Client: Which surface does this minibinder cover on MerP, the mercury resistance substrate-binding protein from Bacillales?

Target sequence: MDAKQEAKATIETSKTGTFTVLGMDCCPPSVVESVLEQVDGVSKTAIKVSGSKGEVTVSFDDKKTDLQAIKTAVSDFGLGVE

Starting binder sequence: SMEDNLKAKNDIIDIIEEKAAKIDSKEAEELEAEAEDIAAEMDAAEDEDDVADLIRDLLDTFKEFLKVVAANS

Co-folded model of the target and the binder:
């Protein structure tokens, strides 16, 4: 029981979210990743491009941001977000 | 990271040069010049935080550039 307390106390503070970006004809993954990294609290990004779409996976600190704020940053740049 | 931001910078400049060459727009030419100035500052920067600040400016310029391209297509 007591050993569980130490392991549980090390629970990571980051979360992972996924969403689809549309209209990636303009832009390689590096540009989209740069847009995502402007959001305070985003630590890791990965994008798998399929045609004009990108499947985005982000790691973020849920005390600083949330997935909706991240999606908004992408849409404010001018790309579609599902 | 500094390496990721410099790669994004190079990719953005390549796209701007390609698209600007295909449209006859003075606004696009001005945005291209602005983008190239920012990229030059990024190349000269020694501090990762300065590069991160500059990539924000470059992304804003690129966003405006893409709007001009769309208006000319």
């Amino acid at each position: 029981m007591d050993a569980k307390q130490e392991a549980k106390a090390t629970i990571e503070t980051s979360k992972t979210g996924t969403f689809t970006v549309l209209g990636m004809d303009c832009c390689p993954p590096s540009v989209v990743e740069s847009v995502l990294e402007q959001v305070d609290g985003v630590s890791k990004t990965a994008i798998k491009v399929s045609g004009s779409k990108g499947e985005v996976t982000v790691s973020f600190d849920d005390k600083k941001t949330d997935l909706q704020a991240i999606k908004t940053a992408v849409s404010d740049f001018g790309l579609g977000v599902e | 990271s500094m390496e990721d931001n410099l790669k994004a910078k190079n990719d953005i400049i390549d796209i701007i040069e390609e698209k600007a060459a295909k449209i006859d727009s003075k606004e696009a030419e001005e945005l291209e010049a602005e983008a190239e100035d920012i990229a030059a500052e990024m190349d000269a920067a020694e501090d990762e935080d300065d590069v991160a600040d500059l990539i924000r400016d470059l992304l804003d310029t690129f966003k405006e550039f893409l709007k001009v391209v769309a208006a000319n297509s």

Consultant: Binder helices 1 and 3 cover a mostly helical patch. The target offers nonpolar C26, C27, P28, V31, V35 and F77, alongside polar S30, S34 and Q38 and acidic E33, E37 and D76. All structures and binding effects here are computed, not measured. Each candidate is compared with the template, the best design so far.

Client: Is the candidate with D4L, D11E and A44Q a better binder than the start?

Consultant: Yes, it is predicted to be better, and becomes the template. Binder D4 puts a negative charge near target E37, whereas leucine rests against target S30, E33 and E37. Binder S1 and N5 gain hydrogen bonds to target E37 and S34, respectively. Position 11 keeps its contacts, and 44 has no steady ones. Replacing repulsion with packing is the likely benefit, though no mutation is isolated.

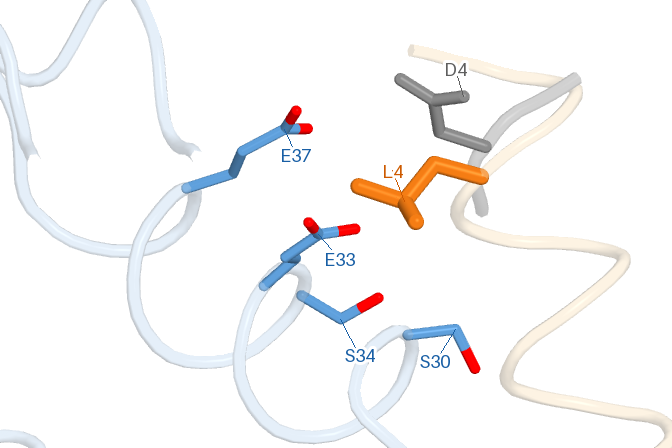
D4L, with the old side chain gray, the new one orange, and target S30, E33, S34 and E37 blue. Only one of the repeated predictions is pictured each time, with dashes for its possible hydrogen bonds; a bond that most other predictions lack is treated as absent in the text.

Client: Do L4E, N5H and F62V leave binding intact?

Consultant: No, they severely impair predicted binding. Glutamate returns a negative charge beside target E37, and histidine loses the hydrogen bond to target S34. In helix 3, binder F62 reaches target C27, V31 and F77, while the smaller valine keeps only F77. Any of these could contribute.

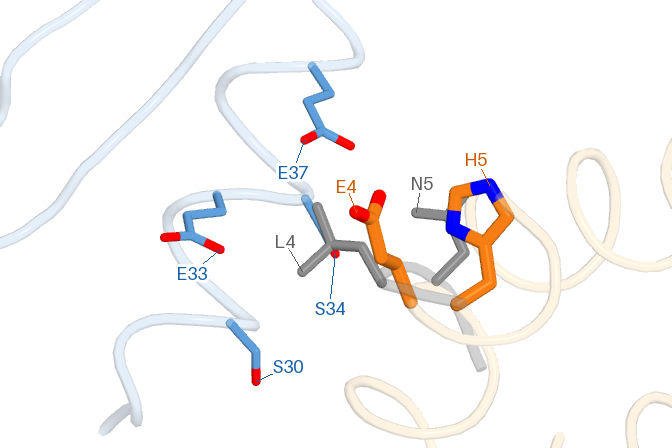
L4E and N5H beside target S30, E33, S34 and E37.

Client: Quick check on L4K with I15L: gain, loss or wash?

Consultant: A large predicted loss. Lysine forms salt bridges with target E33 and E37, but binder positions 4 and 7 lose contact with target S30, and binder S1 loses its backbone hydrogen bond. Position 15 meets target P28 either way. Charge pairing may be a poor substitute for leucine's fit.

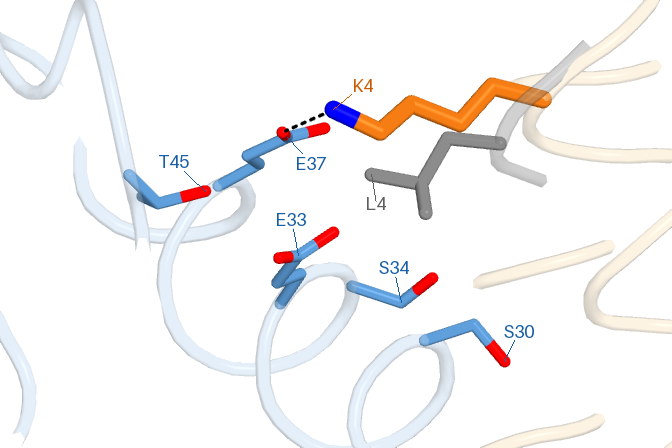
L4K with target S30, E33, S34, E37 and T45.

Client: Which direction does binding move with F62L and K63Y?

Consultant: Sharply downward in the model. Leucine only grazes the nonpolar patch that binder F62 covers. Tyrosine lies against target F77 and G78, but gives up lysine's hydrogen bond to the target D76 backbone. The added ring apparently cannot make up for these losses.

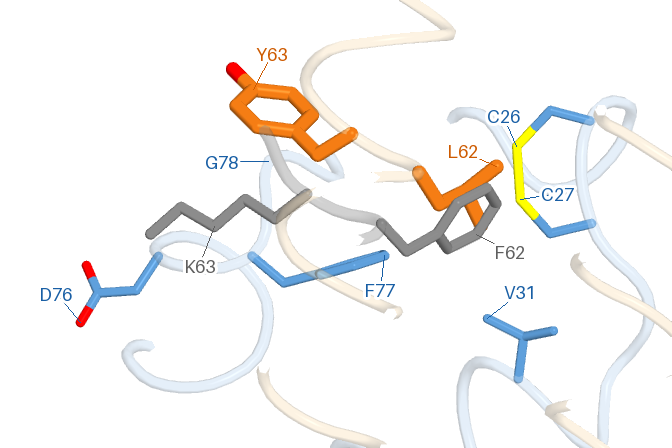
F62L and K63Y near target C27, V31, D76, F77 and G78.

Client: Does the S1K, L66Y candidate bind better than the template?

Consultant: No, it is expected to be far poorer. The backbone hydrogen bond from binder S1 to target E37 gives way to a glancing contact. Tyrosine at 66 meets target C26 more fully than leucine does, so extra contact there is no guarantee of improvement.

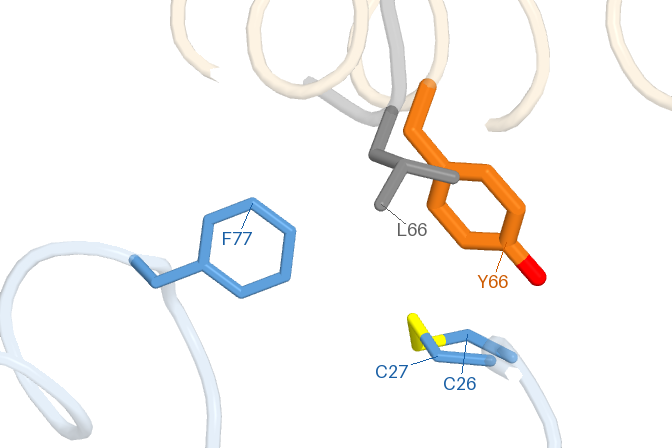
L66Y beside target C26, C27 and F77.

Client: Does binding survive E11D and K19R?

Consultant: Yes, predicted binding is essentially untouched, and the template stays. Either acid at binder position 11 contacts target P28 and hydrogen bonds to S30, suggesting that both lengths fit. Binder K19 has no steady partner, and arginine merely brushes target C26.

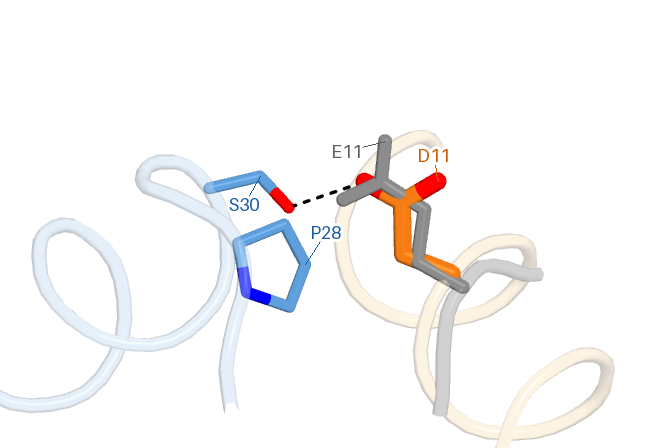
E11D with target P28 and S30.

Client: Are F62V and K63P a gain, a loss or a wash?

Consultant: A predicted loss. Valine again gives up target C27 and V31, and proline loses the bond to target D76, though both still touch target F77. Proline also lacks the backbone amide hydrogen that a helix uses, so it may strain helix 3.

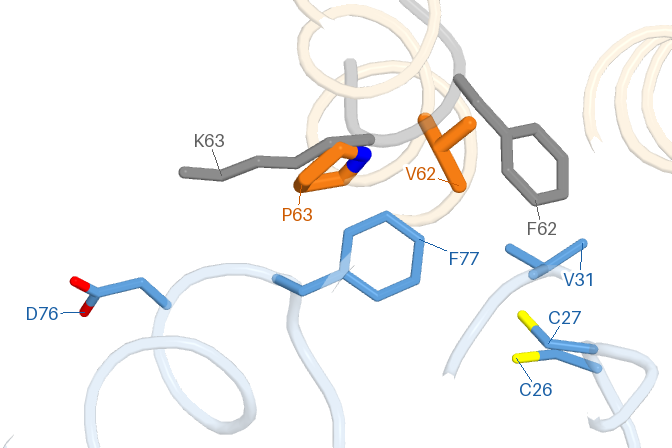
F62V and K63P near target C27, V31, D76 and F77.

Client: Which way does binding go with E3P, R56Q and T61I?

Consultant: Upward, by prediction, and this becomes the template. Glutamine at 56 hydrogen bonds to target Q38 just as arginine does, and binder positions 3 and 61 have no steady target contact. The contacts don't explain the gain. Proline often suits a helix's first turn, so an effect on the binder's own shape is possible.

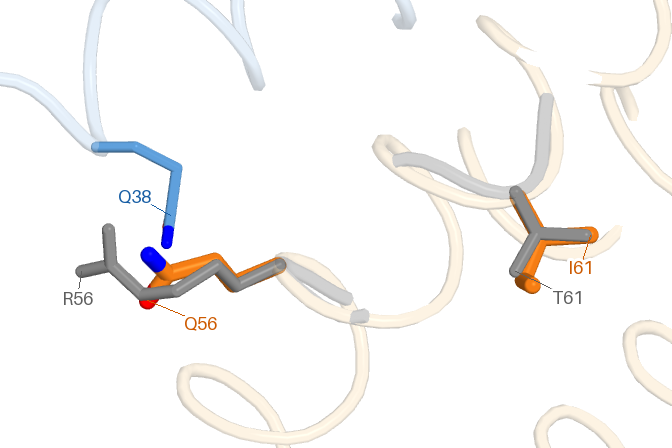
R56Q and T61I, with target Q38.

Client: Do E36K and D57E make a better binder?

Consultant: Yes, a better one in the model, and both mutations join the template. Neither position, in helices 2 and 3 respectively, steadily touches the target before or after. Binder Q56 now also nestles against target Q38, so the benefit may be indirect.

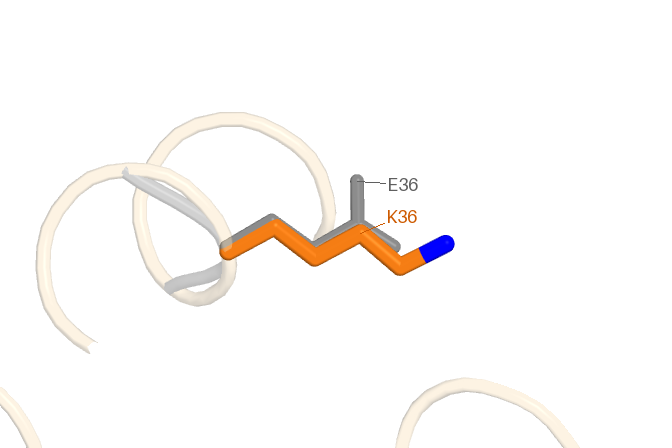
E36K, with no target residue close enough to draw.

Client: Do L4F, A8S and L66F preserve binding?

Consultant: No, predicted binding is badly impaired, and the candidate has no reliable placement. In the template, binder L4 lies along target S30, E33 and E37, A8 against S30 and V31, and L66 against C26. Larger rings or a polar serine might upset those fits, but the new contacts are unknown.

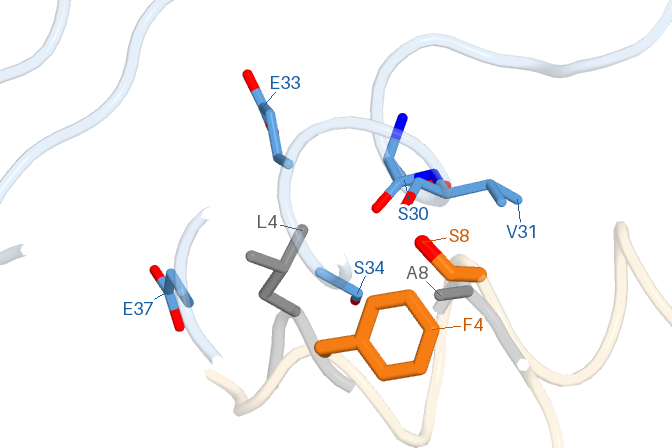
L4F and A8S, laid onto the template's pose, near target S30, V31, E33 and E37.

Client: Gain, loss or wash for A8D, L59I and K63W?

Consultant: A heavy computed loss, with no trustworthy bound arrangement. Aspartate would bring charge beside nonpolar target V31. Isoleucine would reshape the side chain lying against target S34 and V35, and tryptophan would remove the lysine that bonds to target D76. Their shares cannot be separated.

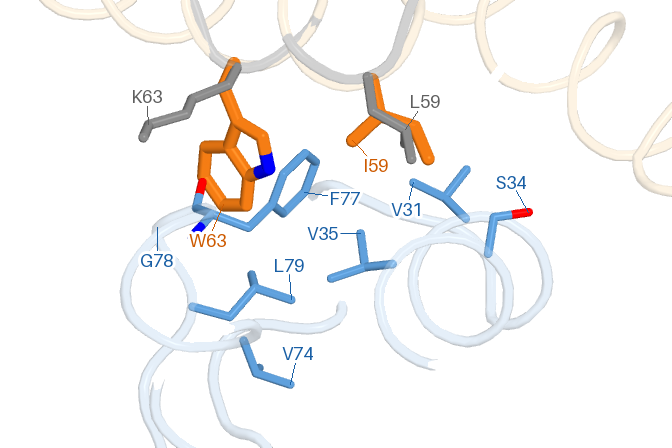
K63W and L59I, laid onto the template's pose, near target S34, V35 and F77.

Client: Where does binding move with K7T, E11Y and K63V?

Consultant: Far downward in the prediction, which leaves the binding position uncertain. In the template, binder K7 touches target S30, while binder E11 and K63 hydrogen bond to target S30 and D76. Threonine and valine are shorter than lysine and less suited to helices, so both reach and fold might suffer.

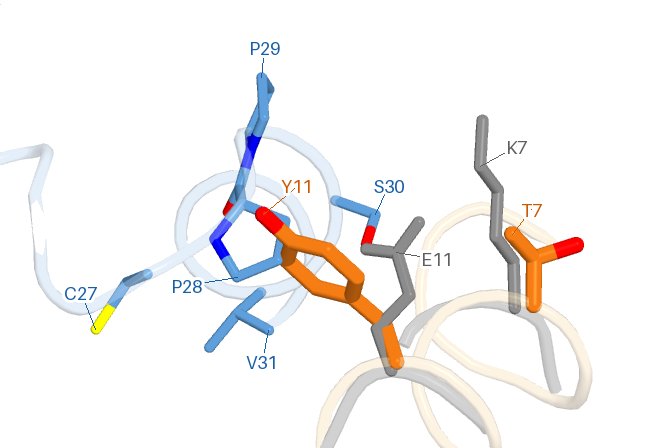
E11Y and K7T, laid onto the template's pose, near target P28, S30 and V31.

Client: Is the candidate with L4K, N10D and E32K better than the template?

Consultant: No, it is predicted to be much poorer. Lysine trades leucine's packing for a salt bridge to target E37 and hydrogen bonds to target T45. Binder positions 10 and 32 make no steady contact. Both L4K candidates fare badly, suggesting that leucine suits this spot better, though each carries other mutations.

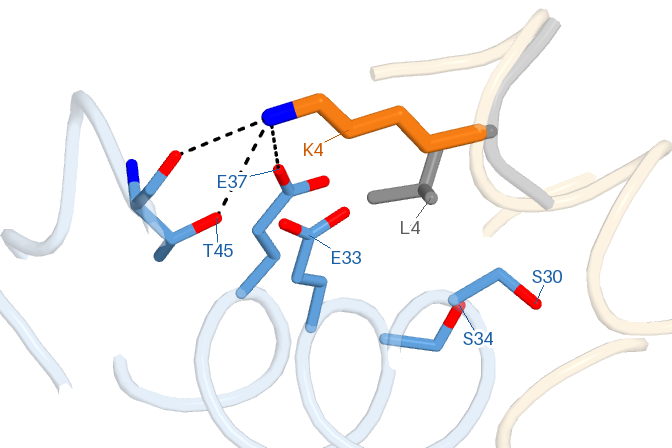
L4K beside target S30, E33, S34, E37 and T45.

Client: Is binding left intact by S1E, N5Q and L59W?

Consultant: No, modelled binding falls steeply, and no dependable complex emerges. Glutamate could repel target E37, glutamine could overshoot binder N5's bond to target S34, and tryptophan could crowd target S34 and V35, where leucine fits. These remain inferences from the template.

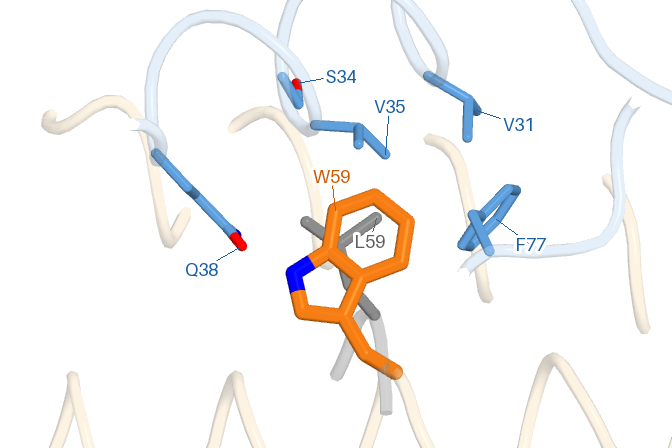
L59W with target V31, S34, V35, Q38 and F77.

Client: Do P3E, E11D and S73N amount to a gain, loss or wash?

Consultant: A predicted loss, unexplained by the contacts. Binder position 11 keeps target P28 and S30, while 3 and 73 have no steady partners. Since E11D is tolerated alongside K19R, suspicion falls more on P3E or S73N.

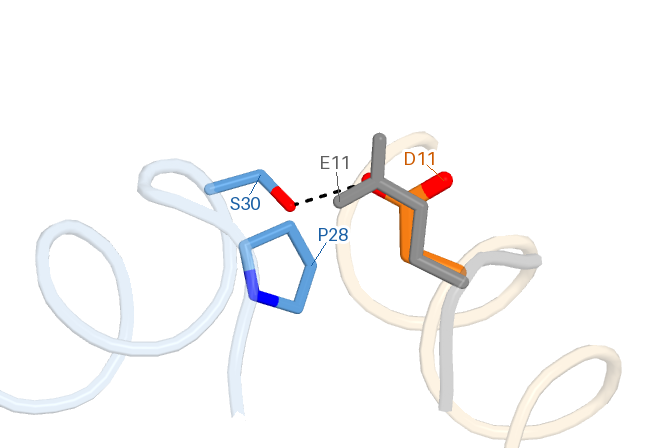
E11D beside target P28 and S30.

Client: Which direction does binding take with P3E and Q56R?

Consultant: Downward, as modelled. Arginine keeps glutamine's hydrogen bond and packing with target Q38, but binder A52 loses its backbone bond to that residue. Both candidates that remove P3 decline, which suggests a useful proline without isolating it.

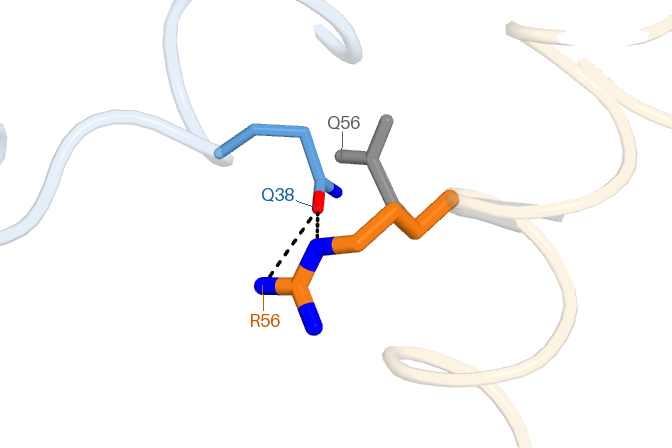
Q56R with target Q38.

Client: Which design comes out best overall?

Consultant: The template carrying E3P, D4L, D11E, E36K, A44Q, R56Q, D57E and T61I. It is predicted to bind far better than the start, with a confidently modelled interface.

Final sequence: SMPLNLKAKNEIIDIIEEKAAKIDSKEAEELEAEAKDIAAEMDQAEDEDDVADLIQELLDIFKEFLKVVAANS

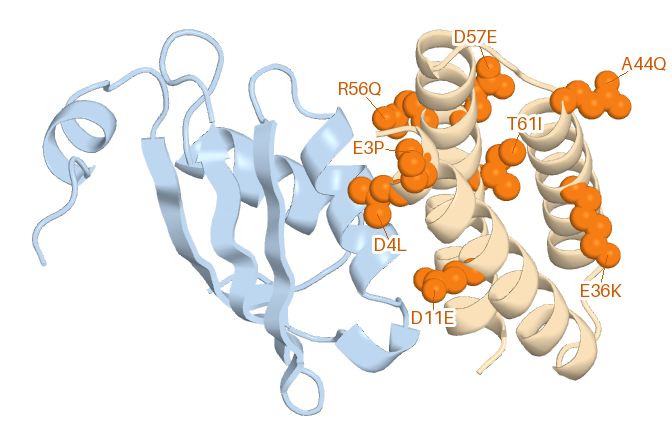
The final complex, with the target pale blue, the binder pale orange, and side chains that differ from the start as orange spheres.

Client: What does this target want from a binder?

Consultant: The predictions favor closely fitted nonpolar side chains edged by hydrogen bonds. In helix 1, that means leucine at 4 along target S30, E33 and E37, a small alanine at 8, and isoleucines at 12 and 15 against target V31 and P28. In helix 3, aromatic F62 covers target V31 and F77, flanked by binder L59 and L66.

The favored hydrogen bonds run from the binder's S1 backbone to target E37, N5 to target S34, either acid at 11 to target S30, Q56 and the A52 backbone to target Q38, and K63 to the target D76 backbone. Proline at 3 seems worth keeping despite lacking a steady contact.

Because the mutations come in groups, single-position lessons are tentative. Still, the predictions favor avoiding either charge at binder position 4, polar replacements at 8, smaller side chains at 62, aromatic rings at 66, and the loss of L59 or K63.